# Side-chain changes in a minibinder for pyridoxamine 5'-phosphate oxidase

The target is bacterial pyridoxamine 5'-phosphate oxidase.

Target sequence: MNTRQQQNTLCTDQLRDFFKSHHDKLLCTANKNGEPSIALMGTPRLNSAGNIELELSDNPSVSLNNIQENKAVVFLVYEPAGRARDYKGVRIYAEAIEILTEGEKLEHIRELLRIKFGDEQADGLVATVTFRITKLRPIVDRGQLWNEPPFADA

Starting binder: MTKAEKKAKVAKAAKTFNAKLAAAGVTDDQKTQLKKAAKALFKYFVDESSSALKAAASILQSVQKGATDNPKEVKEIISFLIDLHFFDL

Backbone model:
């Protein structure tokens, strides 16, 4: 259940720790007609404001095209287990609040990618997107409260 | 995140990086430059200054380009710093 405190504190240290320890995330997007897409993302990160920042690469980027038409997305972060009902994880509902396809910030990020991964990865960067987290749901619903770190006591 | 919480995370990250840097096979001059780059990246985390991000990228490029005797060691520590910045703050 959402509360005023949960809306103001969704990006808790527990979420940050879980997010950091699981580098691969699934990103769910949809176009303006509601057609869904899923992509595996290795670079999303939480910034100091508690927003998710994500670099999008490739030509074409279905995720970027969808986000430009429909700002609502979901990130799935999880730790698999022997049975699906035993997975730990969180569905992170988010809204794109900034899409940068050019400019100084994008170019500085491109240079960090060039330093780490080389020219091919850097030249493939097409955008950086910032998302505000709007809702958290456990990956497996066992009656837990929403907007809580569902992995804290699982 | 409060300013105090940001500074605490930066202090922890700086301690982690300095420990890794001390064990790296890099020169004292390279250590000096890499500390400057880390400081700039941590400043970007605290106040999202694009000039800090620019400064960090410029320093890292220069250190990597100048690492003729130990390019693998420099690349490894730079990669660790970029990962720390992107994923651990």
């Amino acid at each position: 259940m959402n509360t005023r405190q949960q809306q103001n504190t969704l990006c808790t240290d527990q979420l940050r720790d879980f997010f950091k320890s699981h580098h691969d995330k699934l990103l769910c997007t949809a176009n303006k007609n509601g057609e869904p897409s899923i992509a595996l993302m290795g670079t999303p990160r939480l910034n100091s404001a508690g927003n998710i920042e994500l670099e999008l690469s490739d030509n074409p980027s279905v995720s970027l095209n969808n986000i430009q038409e429909n700002k609502a997305v979901v990130f799935l972060v999880y730790e698999p287990a022997g049975r699906a009902r035993d997975y730990k994880g969180v569905r992170i509902y988010a809204e794109a609040i900034e899409i940068l396809t050019e400019g100084e910030k994008l170019e500085h990020i491109r240079e960090l990618l060039r330093i780490k991964f080389g020219d091919e990865q850097a030249d493939g960067l097409v955008a950086t997107v910032t998302f505000r987290i709007t809702k958290l749901r456990p990956i497996v619903d066992r009656g837990q409260l929403w907007n809580e770190p569902p992995f804290a006591d699982a | 995140m409060t300013k105090a919480e940001k500074k605490a995370k930066v202090a922890k990250a700086a301690k982690t990086f300095n420990a890794k840097l001390a064990a790296a096979g890099v020169t004292d001059d390279q250590k000096t430059q890499l500390k400057k780059a880390a400081k700039a990246l941590f400043k970007y985390f605290v106040d999202e200054s694009s000039s800090a991000l620019k400064a960090a990228a410029s320093i890292l490029q220069s250190v990597q380009k100048g690492a003729t005797d130990n390019p693998k060691e420099v690349k490894e520590i730079i990669s660790f710093l970029i990962d720390l910045h992107f994923f651990d703050l």

All structures and binding effects described here come from prediction rather than measurement.

## Asparagine in place of Lys9

What does asparagine in place of Lys9 do to the binder's predicted affinity?

Result: Nothing meaningful; the starting design remains the baseline. Lys9, in the binder's first helix, lies near the target's similarly charged Lys20. Asparagine removes that pairing and only grazes Lys20, so the repulsion probably costs little.

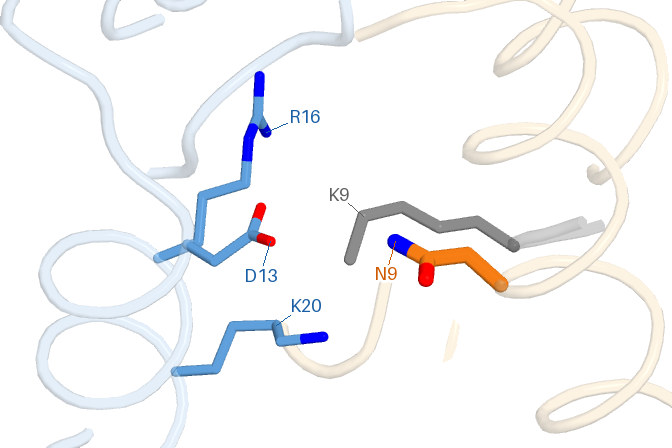
Asparagine (orange) in place of Lys9 (gray), with target Asp13, Arg16 and Lys20 in blue. These views use one predicted model apiece and draw its polar contacts as dashes; the description keeps to bonds found in a majority of the models.

## Valine in place of Ala57

Is this binder improved by valine in place of Ala57?

Result: It appears so; predicted binding improves, and this candidate becomes the baseline. From the binder's third helix, alanine scarcely reaches target His108, Glu111 and Leu112. Valine rests against them all, suggesting that its extra nonpolar bulk fills unused space.

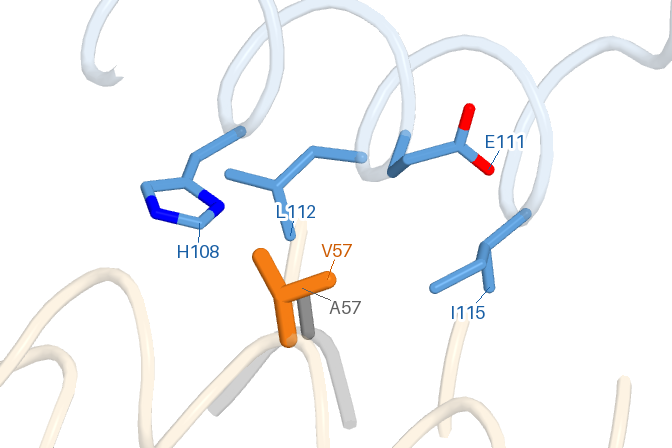
Valine in place of Ala57, with target His108, Glu111, Leu112 and Ile115.

## Glutamate in place of Gln64

How does glutamate in place of Gln64 affect binding?

Result: It leaves predicted binding essentially unchanged and is not kept. Both side chains merely skim target Ile115 from the third helix, and the new charge finds no partner.

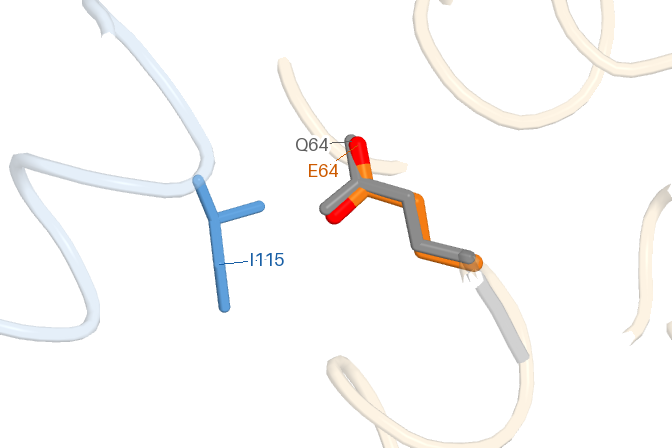
Glutamate in place of Gln64, with target Ile115.

## Proline in place of Leu60

Briefly: proline in place of Leu60 and binding?

Result: Greatly impairs it in the prediction, so leucine stays. Leu60 brushes target Leu112 and Ile115, while proline holds no lasting contact. The binder shifts, losing its Met1 and Lys6 contacts with target Arg16 and Ser48. Proline lacks a backbone amide hydrogen and probably distorts the third helix.

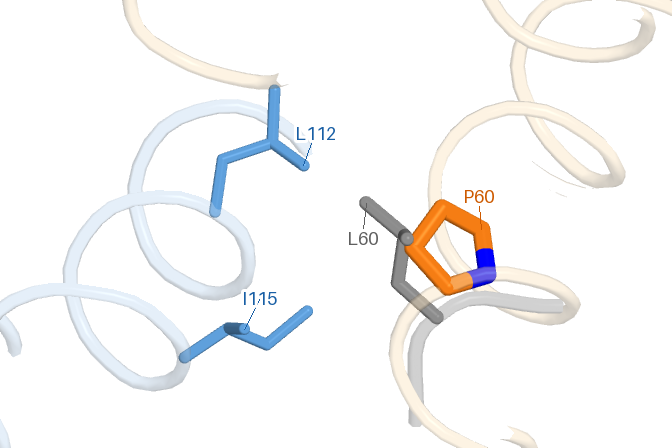
Proline in place of Leu60, with target Leu112 and Ile115.

## Leucine in place of Met1

Which better describes the candidate with leucine in place of Met1: a stronger binder than the baseline, or a weaker one?

Result: Neither; it is predicted to bind equivalently, and methionine stays. At the binder's tip, leucine preserves the contact with target Arg16 and the backbone hydrogen bond with Ser48. Added packing against target Ser48 and a backbone bond to Gln7 bring no evident benefit.

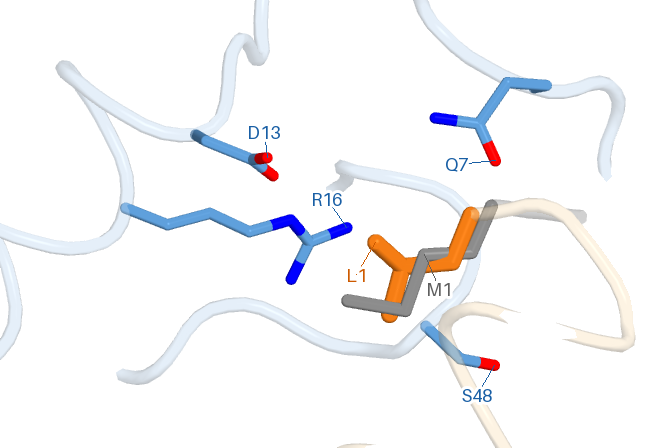
Leucine in place of Met1, with target Gln7, Asp13, Arg16 and Ser48.

## Glycine in place of Asp88

Is the candidate with glycine in place of Asp88 predicted to be the better binder here?

Result: Yes, predicted far better, and it becomes the baseline. In the binder's tail, Asp88 makes a backbone hydrogen bond to target Lys20; glycine only brushes Lys20, Arg45 and Leu46. Elsewhere, binder Tyr44 gains hydrogen bonds to target Glu53 and Lys105. Glycine's flexibility may let the binder settle better, but its own contacts do not explain the gain.

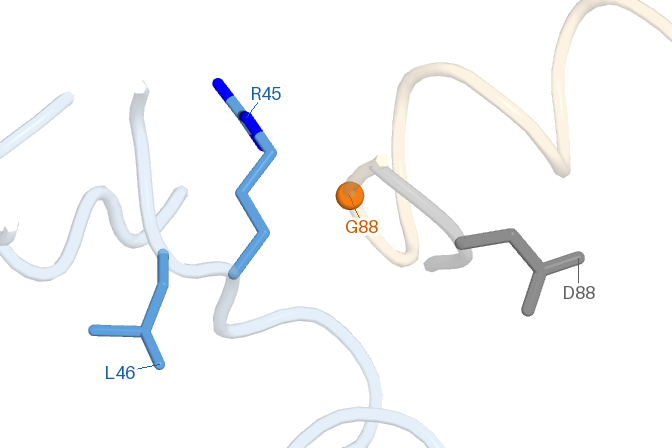
Glycine in place of Asp88, with the old binder overlaid on the new pose beside target Arg45 and Leu46.

## Tryptophan in place of Phe45, lysine in place of Gln64

What do tryptophan in place of Phe45 and lysine in place of Gln64 do to affinity?

Result: Predicted affinity holds steady, and neither is kept. In the second helix, tryptophan repeats phenylalanine's contacts with target Asn47 and Ser48, so the larger ring seems to add little. Lysine hydrogen-bonds to the backbone of target Ile115, while binder Tyr44 loses its bond to target Glu53.

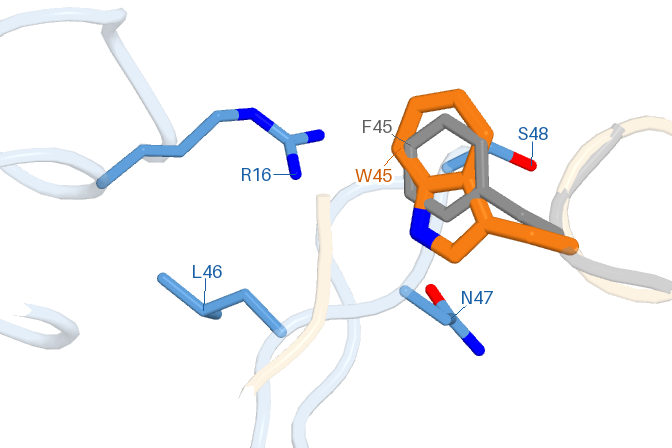
Tryptophan in place of Phe45, with target Arg16, Leu46, Asn47 and Ser48.

## Phenylalanine in place of Ala56, glycine in place of Phe87

Is this binder improved by phenylalanine in place of Ala56 and glycine in place of Phe87?

Result: It appears so; modelled binding improves, and both enter the baseline. Ala56 has no consistent contact, whereas phenylalanine reaches from the third helix to the target's nonpolar Leu112. In the fourth helix, glycine gives up Phe87's contact with target His23. Binder Tyr44 also loses its hydrogen bonds to the target. The new hydrophobic contact may outweigh these losses, but neither change is tested alone.

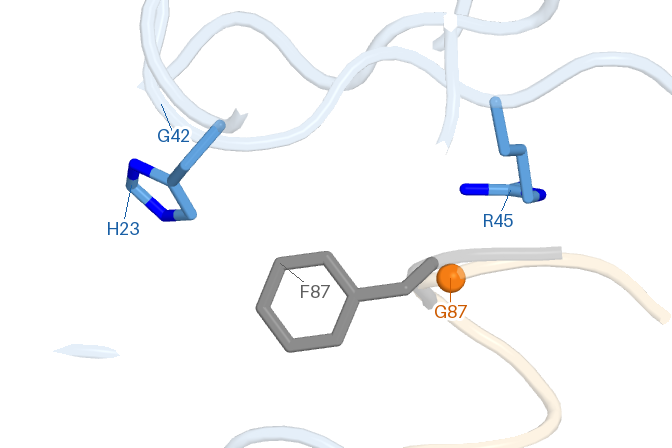
Glycine in place of Phe87, with target His23, Gly42 and Arg45.

## Phenylalanine in place of Glu5, glutamine in place of Lys54

How do phenylalanine in place of Glu5 and glutamine in place of Lys54 affect binding?

Result: They leave computed binding about the same, and the baseline stands. Unlike glutamate, phenylalanine reaches from the first helix to target Asp13 and Arg16. Glutamine keeps lysine's contact with target His108. Binder Glu48 gains hydrogen bonds to target Ser48 as binder Met1 and Phe45 lose theirs, perhaps an even trade.

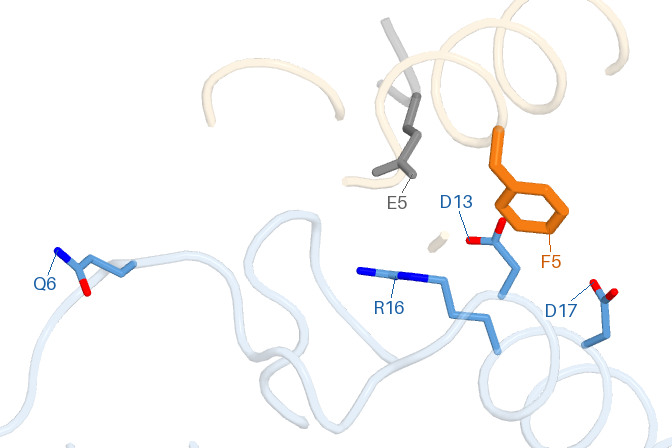
Phenylalanine in place of Glu5, with target Gln6, Asp13, Arg16 and Asp17.

## Isoleucine in place of Val57

Briefly: isoleucine in place of Val57 and binding?

Result: A large predicted impairment, so valine stays. Isoleucine still meets target His108 and Leu112 but loses Glu111, and binder Leu53 parts from target Lys105. Since alanine also trails valine, this site seems to have a narrow size preference.

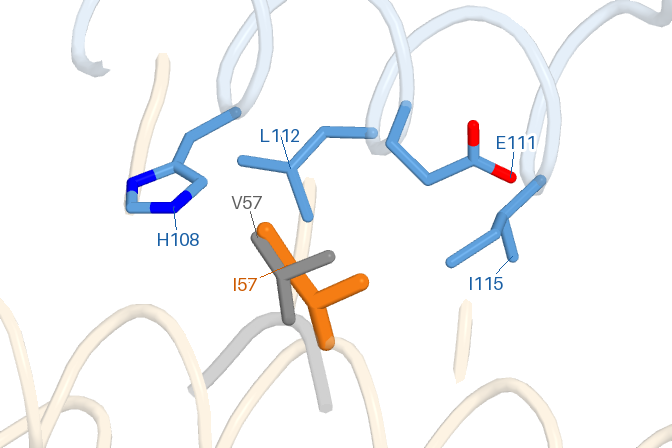
Isoleucine in place of Val57, with target His108, Glu111, Leu112 and Ile115.

## Methionine in place of Ile78, valine in place of Phe86

With methionine in place of Ile78 and valine in place of Phe86, is the binder stronger or weaker than the baseline?

Result: It is predicted to be much weaker, and both fourth-helix changes are dropped. Position 78 only grazes target Ile115 either way. Phe86 nestles among target Glu55, Ile109, Leu112 and Leu113, whereas valine merely skims Thr43, Pro44 and Arg45. Vacating that largely hydrophobic patch is the likelier cause, though the changes are not separated.

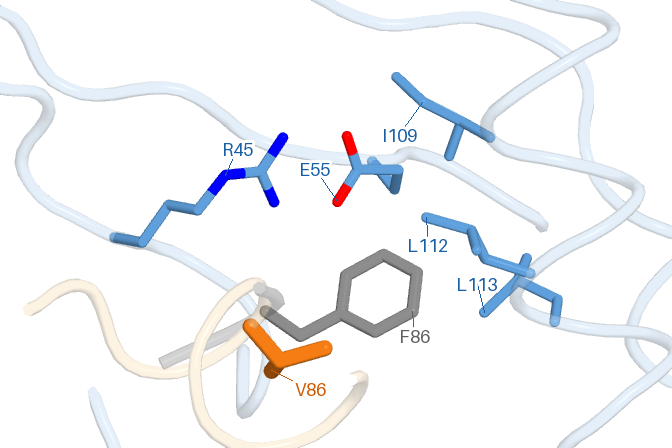
Valine in place of Phe86, with target Arg45, Glu55, Ile109, Leu112 and Leu113.

## Arginine in place of Lys75

Is the candidate with arginine in place of Lys75 predicted to be the better binder here?

Result: No, predicted comparable, so lysine stays. From the fourth helix, Lys75 hardly reaches target Ile115 and Lys116. Arginine keeps the charge and makes no stable contact, consistent with a peripheral position.

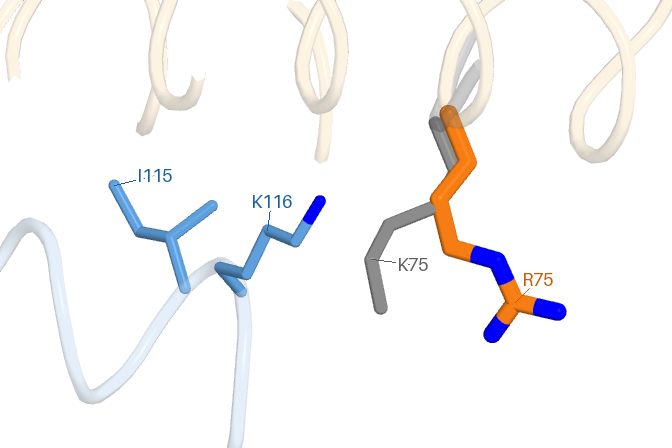
Arginine in place of Lys75, with target Ile115 and Lys116.

## Threonine in place of Leu53

What does threonine in place of Leu53 do to the binder's affinity?

Result: Lowers it, by prediction, and the baseline stands. In the third helix, leucine spans target Lys105 and His108; the shorter, more polar threonine retains only His108. Binder Phe45 also loses its hold on target Ser48. Reduced reach may be responsible.

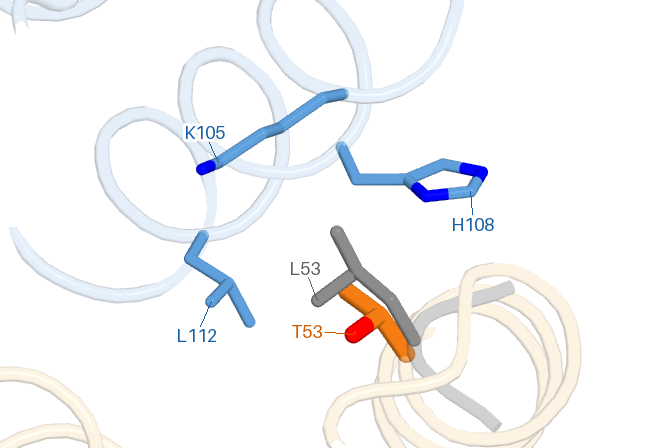
Threonine in place of Leu53, with target Lys105, His108 and Leu112.

## Isoleucine in place of Thr2

Is this binder improved by isoleucine in place of Thr2?

Result: It appears not; predicted binding is similar, and threonine stays. Neither residue in the binder's opening loop engages the target consistently. Contacts around target Leu46, Asn47 and Ser48 rearrange without apparent net effect.

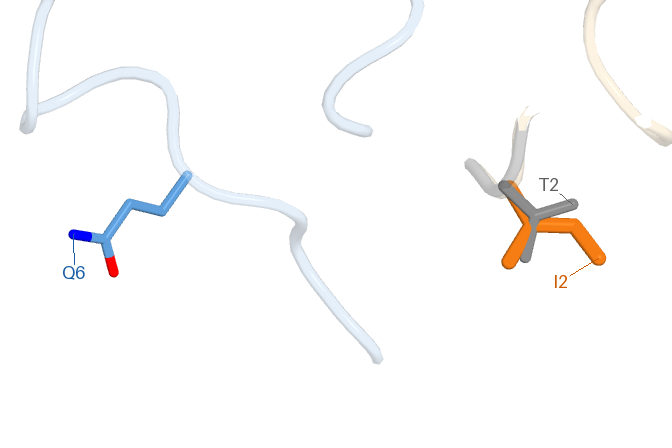
Isoleucine in place of Thr2, with target Gln6.

## Isoleucine in place of Leu53

How does isoleucine in place of Leu53 affect binding?

Result: It impairs predicted binding, so leucine stays. Like threonine, isoleucine keeps target His108 and loses Lys105; binder Val57 also slips off target Glu111. Isoleucine matches leucine in size and nonpolar character, so shape probably matters: both replacements branch next to the backbone.

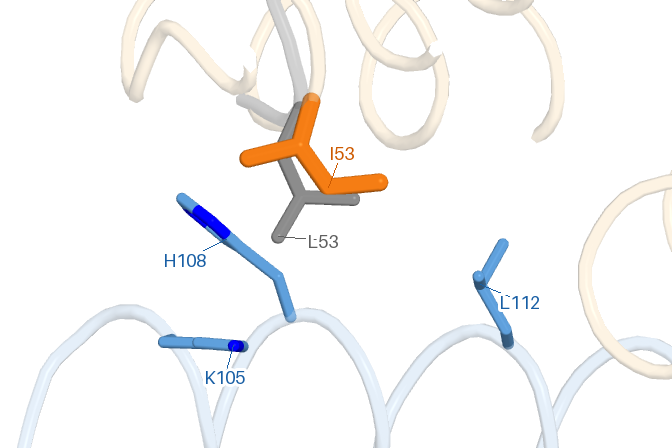
Isoleucine in place of Leu53, with target Lys105, His108 and Leu112.

## What this target wants from a binder

The best candidate carries Phe56, Val57, Gly87 and Gly88, and is predicted to bind far better than the start, with a confidently modelled interface.

Final binder: MTKAEKKAKVAKAAKTFNAKLAAAGVTDDQKTQLKKAAKALFKYFVDESSSALKAFVSILQSVQKGATDNPKEVKEIISFLIDLHFGGL

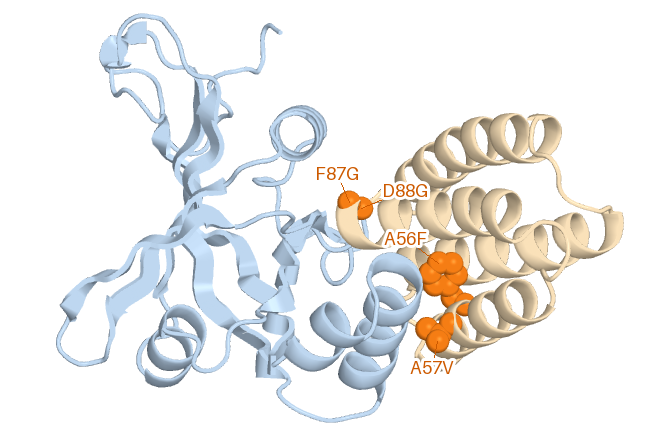
The final complex, with the target pale blue, the binder pale orange and side chains that differ from the start as orange spheres.

The predictions favor closely fitted nonpolar side chains against the target's helical stretch from Lys105 to Lys116. On the binder, that means leucine at 53, valine at 57 and probably a large aromatic ring at 86. They also favor glycine at 88, and Phe56 with Gly87 as a pair.

Other contacts support the modelled interface, although their importance is not isolated. Binder Ile82 lies against target Leu112, Ile115 and Lys116, and binder Asp83 forms a salt bridge with that lysine. Binder Met1 and Phe45 hold target Ser48 through backbone hydrogen bonds.

The predictions argue against proline at binder position 60, branching next to the backbone at 53, alanine or isoleucine at 57, and probably a small side chain at 86. The changes tried at 1, 2, 5, 9, 45, 54, 64 and 75 make little predicted difference, even when they add contacts.